Side-chain changes in a minibinder against FliS

Our target was the flagellar protein FliS from Pandoraea, a member of a family of flagellin chaperones. The site lay across its helices, where leucine and isoleucine side chains mixed with polar and charged ones.

The target sequence: MTYQQYRASDLDARIAGATPLQLMLILLDGLLDELMRARAHIEHARHEARLRSVTKCLNLLNGLASHVDAADGPGVTQPLAKVYDFCMRAVAQASVEADVTKLDEVTTVIAQLAEGWRSLEALRG

The starting binder, 94 residues long: DDIYKILLKNPQFRKMMEKRIVKYLKELGKNGMSAEDQMLLRMMVRNYLKAMAELAKESPEIAKDLANFKAKLREVVKEYGAKSGRLDWVLKEL

Predicted starting complex, target first:
């Protein structure tokens, strides 16, 4: 099994057995990686690569928002869904304007969420 | 690596995505949306359907789920878009 096959098989297994919290962390980590790539593509004016990375960011953000929409407990999930909707608009605007400022704001928010949820996962464990 | 497509192999993740798509299509049909929100919704629908079509080539389970979801989308367009025409673009994605 090649390194690429091993990595893909490992991620497939993680996702198949993932709890809702683990799925959310996978989405958040994947989004952070893709935000970094989108930022680099804006900085180096790689327009086709930028559009691909932005599309992946938006797919992952929609996944995060869908995860929140599926959660029970009205009133707790609405602010988080609004945060993800705001992030989607910010990523799209950063791409159109070729301006990394809004991407950096989204990255900060997502990193803070990932840190908070990772701490919760460690306690639940 | 496209983490989104790997996540779509999880049936619970597919269900969550489909519920969100249906929710926002109903909202668009009933109340309309800003042009920016419509663009984001169209992209979400297109990207989901495209990714599912690719996965369906190698998974009978996903092919069945995709066929069922397409049927659901036709129902949503009929119920929520017939008068306004706001959801007509969905049919072009199917």
């Amino acid at each position: 099994m090649t390194y690429q096959q091993y990595r893909a098989s490992d991620l497939d297994a993680r996702i198949a057995g993932a709890t809702p919290l683990q799925l959310m962390l996978i989405l958040l980590d994947g989004l952070l990686d893709e935000l970094m790539r989108a930022r680099a593509h804006i900085e180096h004016a790689r327009h086709e690569a930028r559009l691909r990375s932005v599309t992946k960011c938006l797919n992952l953000l929609n996944g995060l928002a869908s995860h929140v929409d599926a959660a029970d407990g009205p009133g707790v999930t609405q602010p988080l869904a609004k945060v993800y909707d705001f992030c989607m608009r910010a990523v799209a605007q950063a791409s159109v304007e070729a301006d990394v400022t809004k991407l950096d704001e989204v990255t900060t928010v997502i990193a803070q969420l990932a840190e908070g949820w990772r701490s919760l996962e460690a306690l639940r464990g | 690596d496209d983490i989104y497509k790997i996540l779509l192999k999880n049936p619970q993740f597919r269900k969550m995505m489909e519920k969100r798509i249906v929710k926002y299509l109903k909202e668009l049909g009933k109340n309309g949306m800003s042009a920016e929100d419509q663009m984001l919704l169209r992209m979400m629908v297109r990207n989901y359907l495209k990714a599912m079509a690719e996965l369906a080539k190698e998974s009978p389970e996903i092919a069945k789920d995709l066929a069922n979801f397409k049927a659901k989308l036709r129902e949503v367009v009929k119920e929520y878009g017939a008068k306004s025409g706001r959801l007509d673009w969905v049919l072009k994605e199917l």

At each step, one mutation was made in the best design so far. All the structures were computed, and every outcome came from comparing predicted interfaces, with nothing measured.

1. Once I to R at position 6 was in the sequence, predicted affinity was higher. In the binder's first helix, isoleucine had rested against the target's L11, D12 and I15. Arginine kept the L11 contact, formed a salt bridge with D12 and hydrogen-bonded to the backbone of target A8. Pairing the acidic neighbor with a positive charge probably outweighed the losses elsewhere, of binder Y24's hydrogen bond to target D85 and binder L40's contact with target R89. The mutation was carried forward.

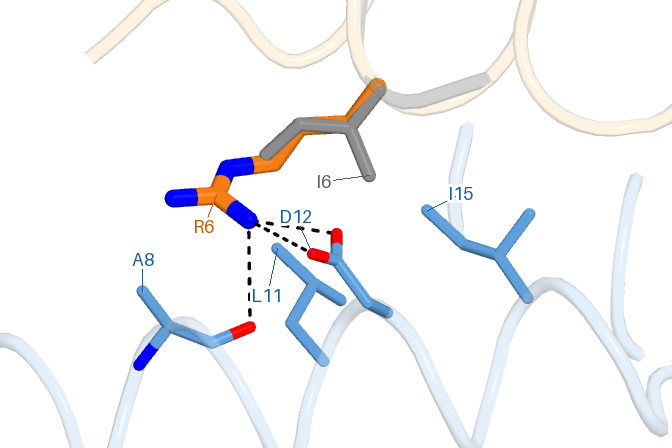
I to R at position 6, with the old side chain gray, the new one orange, and target A8, L11, D12 and I15 blue. Dashes in these pictures mark polar contacts in a single prediction; the text counts only contacts that most of the models share.

2. The binder with Y to N at position 4 was a far weaker predicted hit than the best design so far. Tyrosine, on the first helix, had lain against target N59, and asparagine touched both N59 and L60. Those contacts did not explain so large a drop, though a small amide may have been a poor substitute for a broad ring. Tyrosine stayed.

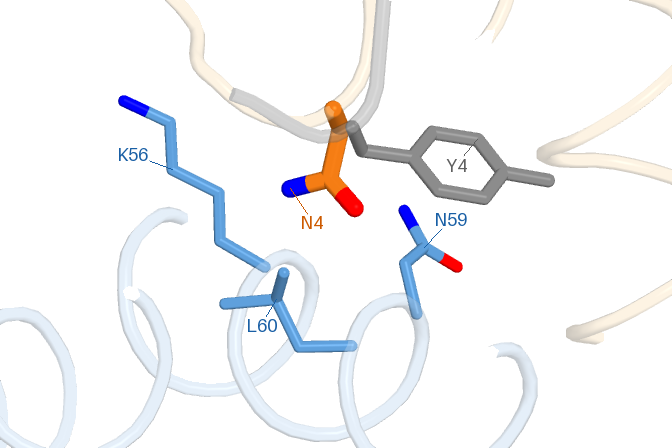
Y to N at position 4, beside target K56, N59 and L60.

3. I to L at position 3 probably left the binder holding the target more tightly, according to the prediction. At this point the first-helix isoleucine only grazed target L11, I26, G30 and L60, whereas leucine settled against I26 and L60. The two side chains are the same size, so the gain plausibly came from shape, with leucine branching farther from the backbone. Binder Y24 also recovered its hydrogen bond to target D85. Leucine was kept.

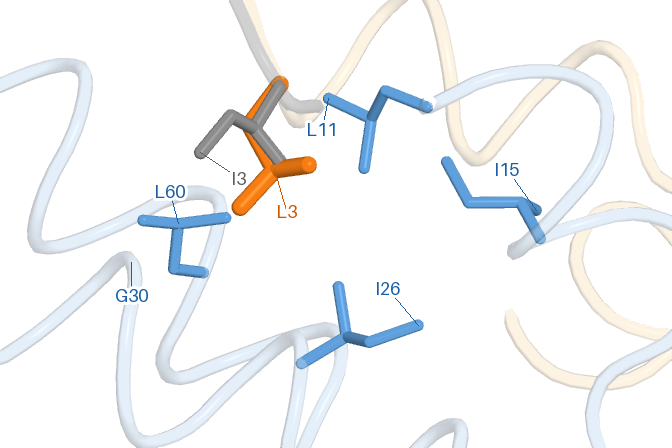
I to L at position 3, among target L11, I15, I26, G30 and L60.

4. With Y to K at position 24 in place, computed affinity rose. Tyrosine, on the second helix, had donated that hydrogen bond to target D85, and lysine hardly reached it. So the design improved while giving up a bond, which the contacts alone could not explain. Attraction between lysine and the acidic D85, which needs no close contact, was one possibility. Lysine was carried forward.

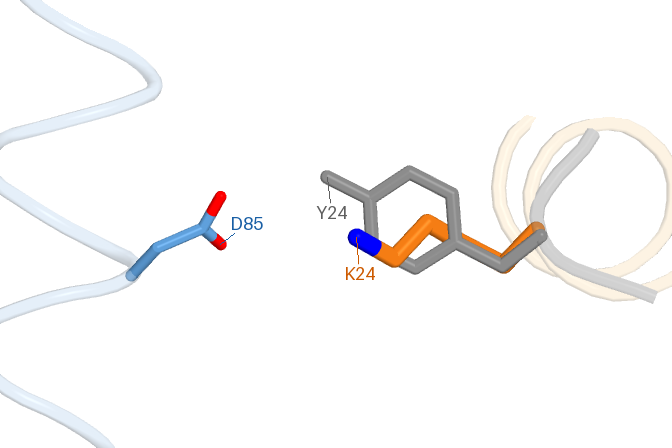
Y to K at position 24, near target D85.

5. The binder with D to W at position 37 was predicted to be comparable to the best design so far. On the third helix, aspartate had formed a salt bridge with target R89. Tryptophan instead spread over target D85, M88 and R89, and its larger surface may have roughly repaid the lost charge pair. The mutation was set aside.

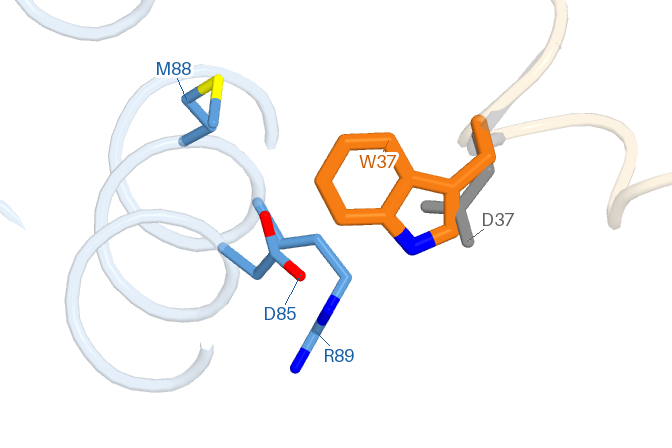
D to W at position 37, with target D85, M88 and R89.

6. E to Q at position 36 was expected to leave binding about as tight. The third-helix glutamate had leaned on target R89 and hydrogen-bonded to target Q93. Glutamine stayed against R89 and bonded to its backbone instead. Apparently one polar contact could stand in for another, and the negative charge mattered little. Glutamate remained.

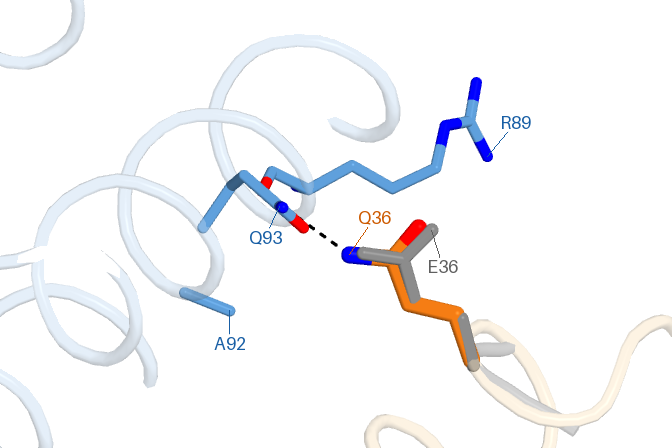
E to Q at position 36, alongside target R89, A92 and Q93.

7. Once M to S at position 17 was introduced, modelled affinity was lower. Methionine had extended from the second helix to lie against target N62, while serine only brushed target S66. Even a polar target residue offers a surface to pack against, and serine was probably too short to cover it. Methionine was retained.

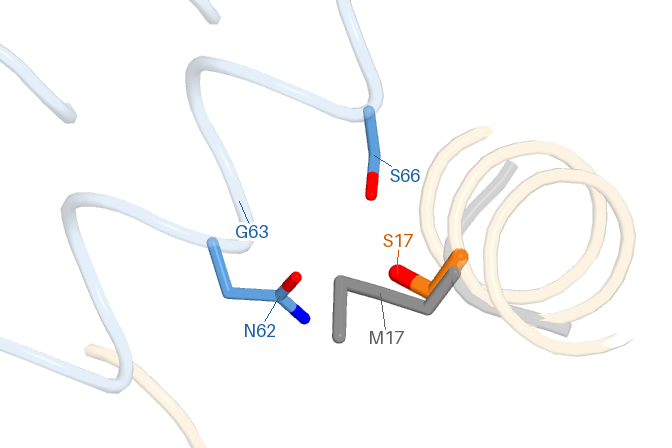
M to S at position 17, near target N62, G63 and S66.

8. The binder with D to G at position 37 came out as a similar predicted hit to the best design so far. Glycine gave up the salt bridge to target R89 and made no lasting contact in return. This suggested that the bridge contributed little overall, as often happens when water competes for charged groups. Glycine was not adopted.

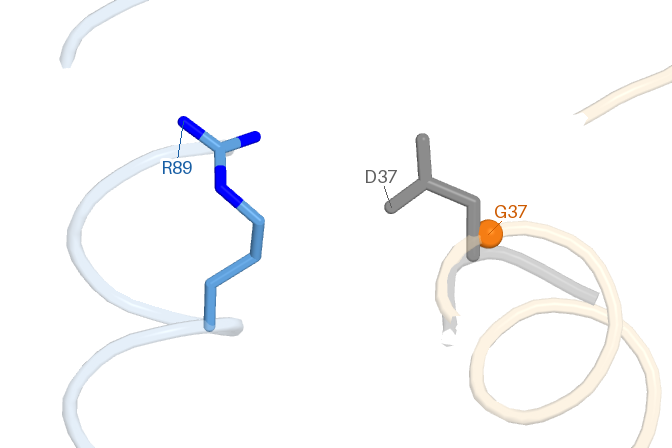
D to G at position 37, opposite target R89.

9. In the prediction, D to Y at position 37 left the binder holding on about as tightly. Tyrosine replaced the salt bridge with a hydrogen bond to target R89 and laid its ring against target D85 and R89. With aspartate, glycine and both aromatics faring alike, the simplest reading was that little depended on this side chain. Aspartate stayed.

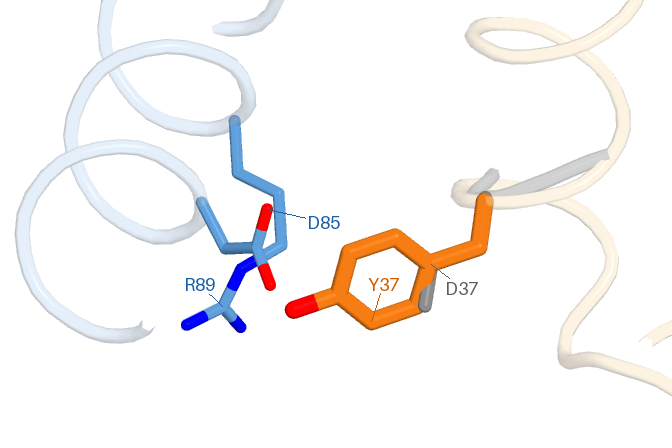
D to Y at position 37, beside target D85 and R89.

10. With M to T at position 16 in the sequence, predicted affinity was essentially unchanged. This second-helix methionine had covered target S66, H67 and A70. The shorter threonine lost H67, kept the others and added a hydrogen bond to S66, while binder L7 picked up target L23. The gains and the loss may have balanced, and methionine was kept.

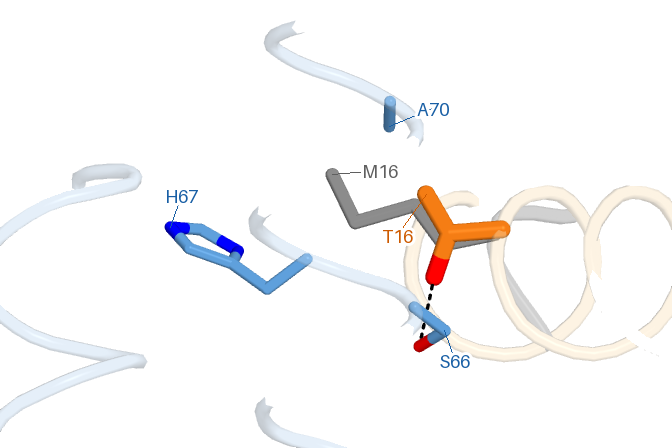
M to T at position 16, with target S66, H67 and A70.

11. The binder with K to R at position 9 was computed to be on a par with the best design so far. This first-helix lysine had formed a salt bridge with target D12 in the starting design, but by now scarcely met it. Arginine found no steady partner, perhaps because binder R6 already engaged D12. Lysine remained.

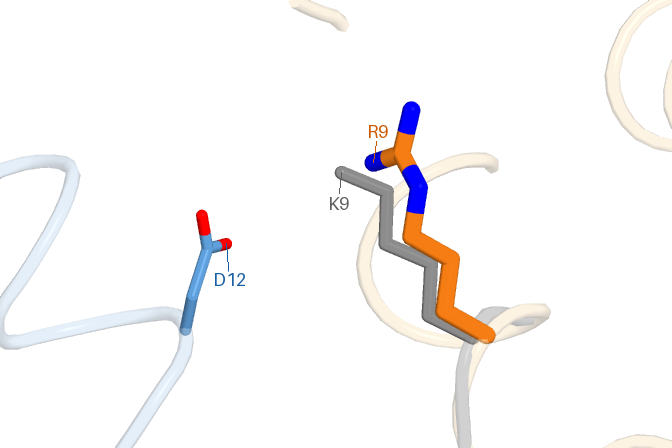
K to R at position 9, near target D12.

12. Y to M at position 4 was predicted to leave the binder attached less tightly. Like asparagine earlier, methionine touched target N59 and L60, where tyrosine had rested on N59. Again the contacts gave no clear cause. Since both a polar and a flexible hydrophobic replacement fell short, something particular to tyrosine, possibly its rigid ring, seemed to matter. It kept its place.

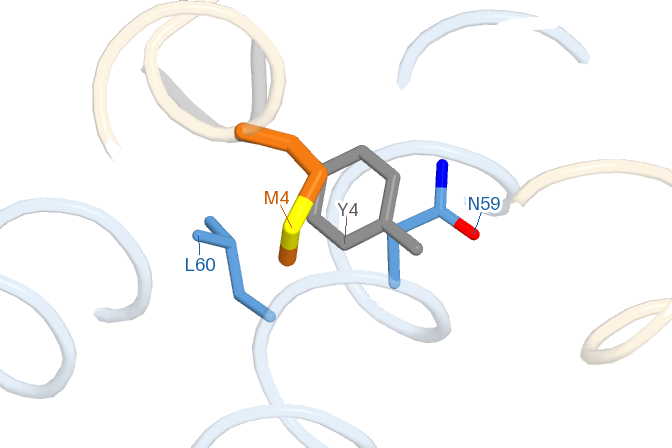
Y to M at position 4, beside target N59 and L60.

13. Once M to F at position 16 was made, expected affinity stayed about level. Phenylalanine lay against target S66, H67 and A70, just as methionine had. Together with the threonine result, this suggested a patch that accepted quite different shapes without rewarding extra bulk. The mutation was not carried forward.

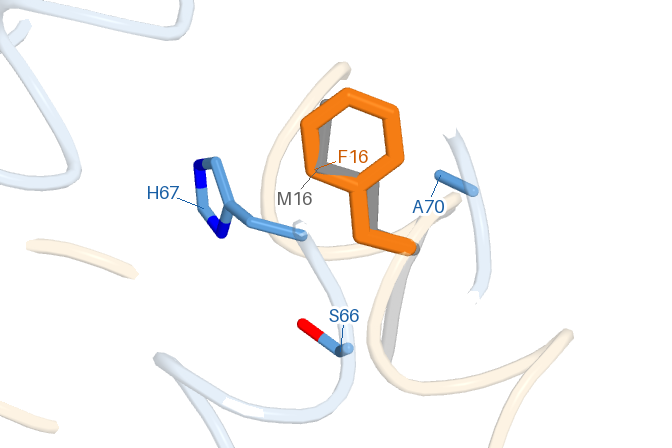
M to F at position 16, facing target S66, H67 and A70.

14. The binder with R to Y at position 20 was a comparable hit to the best design so far, as modelled. From the second helix, arginine had formed salt bridges with target D69 and D85, hydrogen-bonded to N62 and rested on A65 and S66. Tyrosine simply lay against A65, S66 and D69, and binder M16 lost touch with target S66. The contacts did not explain why so much could go at so little cost. Arginine stayed.

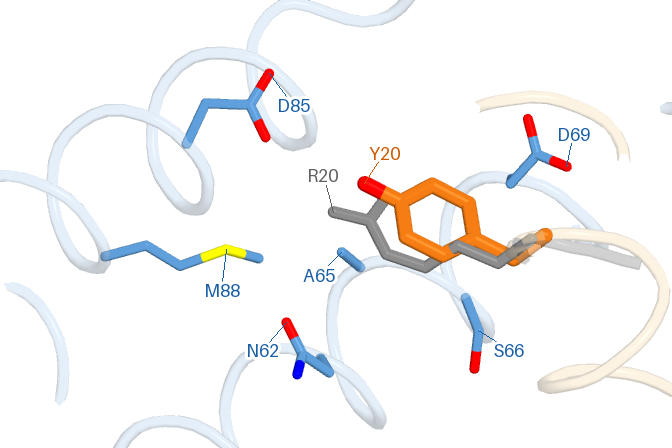
R to Y at position 20, among target N62, A65, S66, D69, D85 and M88.

15. M to N at position 44 left predicted binding about as tight as before. The third-helix methionine had pressed against target N62, and asparagine kept that contact while adding a hydrogen bond. Binder N10 gained contact with target I15, but binder R20 lost its bond to N62 and binder M43 came away from target L58. These shifts plausibly cancelled out, and methionine was retained.

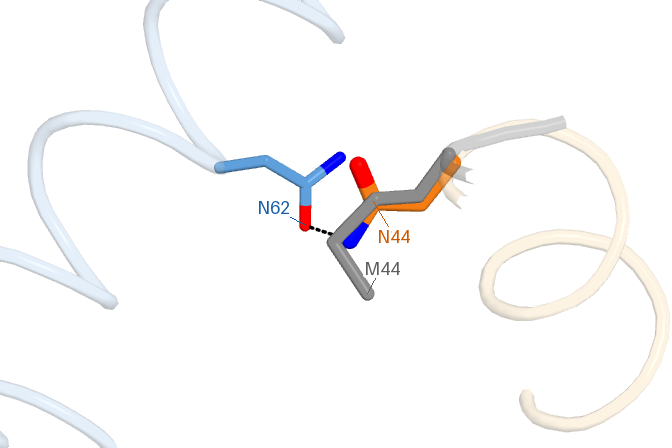
M to N at position 44, next to target N62.

16. With K to S at position 23 in the sequence, computed affinity was much the same. Lysine had reached from the second helix to form a salt bridge with target D69, while serine made no persistent contact. Binder R20 also paired with D69, which may have made this bridge dispensable. Lysine was kept.

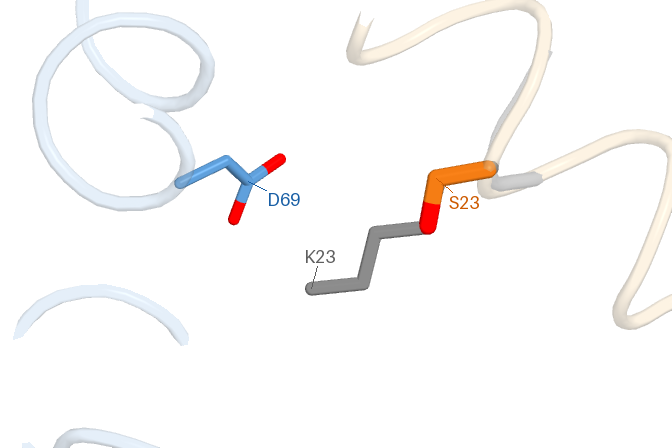
K to S at position 23, near target D69.

The best design overall was the one from step 4, combining I to R at position 6, I to L at position 3 and Y to K at position 24. It ranked far above the start, and its interface was predicted with confidence.

Its sequence: DDLYKRLLKNPQFRKMMEKRIVKKLKELGKNGMSAEDQMLLRMMVRNYLKAMAELAKESPEIAKDLANFKAKLREVVKEYGAKSGRLDWVLKEL

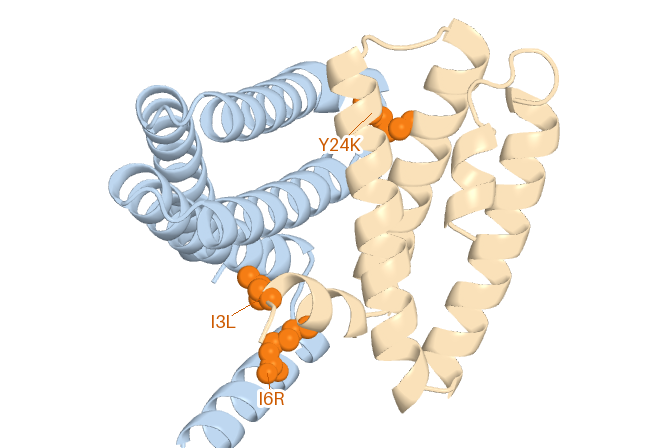
The whole final complex, with the target pale blue, the binder pale orange, and side chains that differ from the start as orange spheres.

So what did this target want from a binder? On the first helix, the predictions favored leucine at position 3 against target I26 and L60, tyrosine at 4 against target N59, and arginine at 6 paired with target D12. On the second, they favored methionine's long side chain at 17 against target N62, and lysine over tyrosine at 24, near target D85.

The modelled interface also placed binder L7 and F13 on target L27, binder L40 and M43 on target L58, and binder N47 in a hydrogen bond with target N59, though none of these was varied. Binder positions 9, 16, 20, 23, 36, 37 and 44 tolerated the individual replacements tried, even where a salt bridge disappeared, and extra aromatic bulk at 16 or 37 brought no clear gain. The changes to avoid, by these predictions, were shortening methionine 17 to serine and replacing tyrosine 4 with methionine or, above all, asparagine.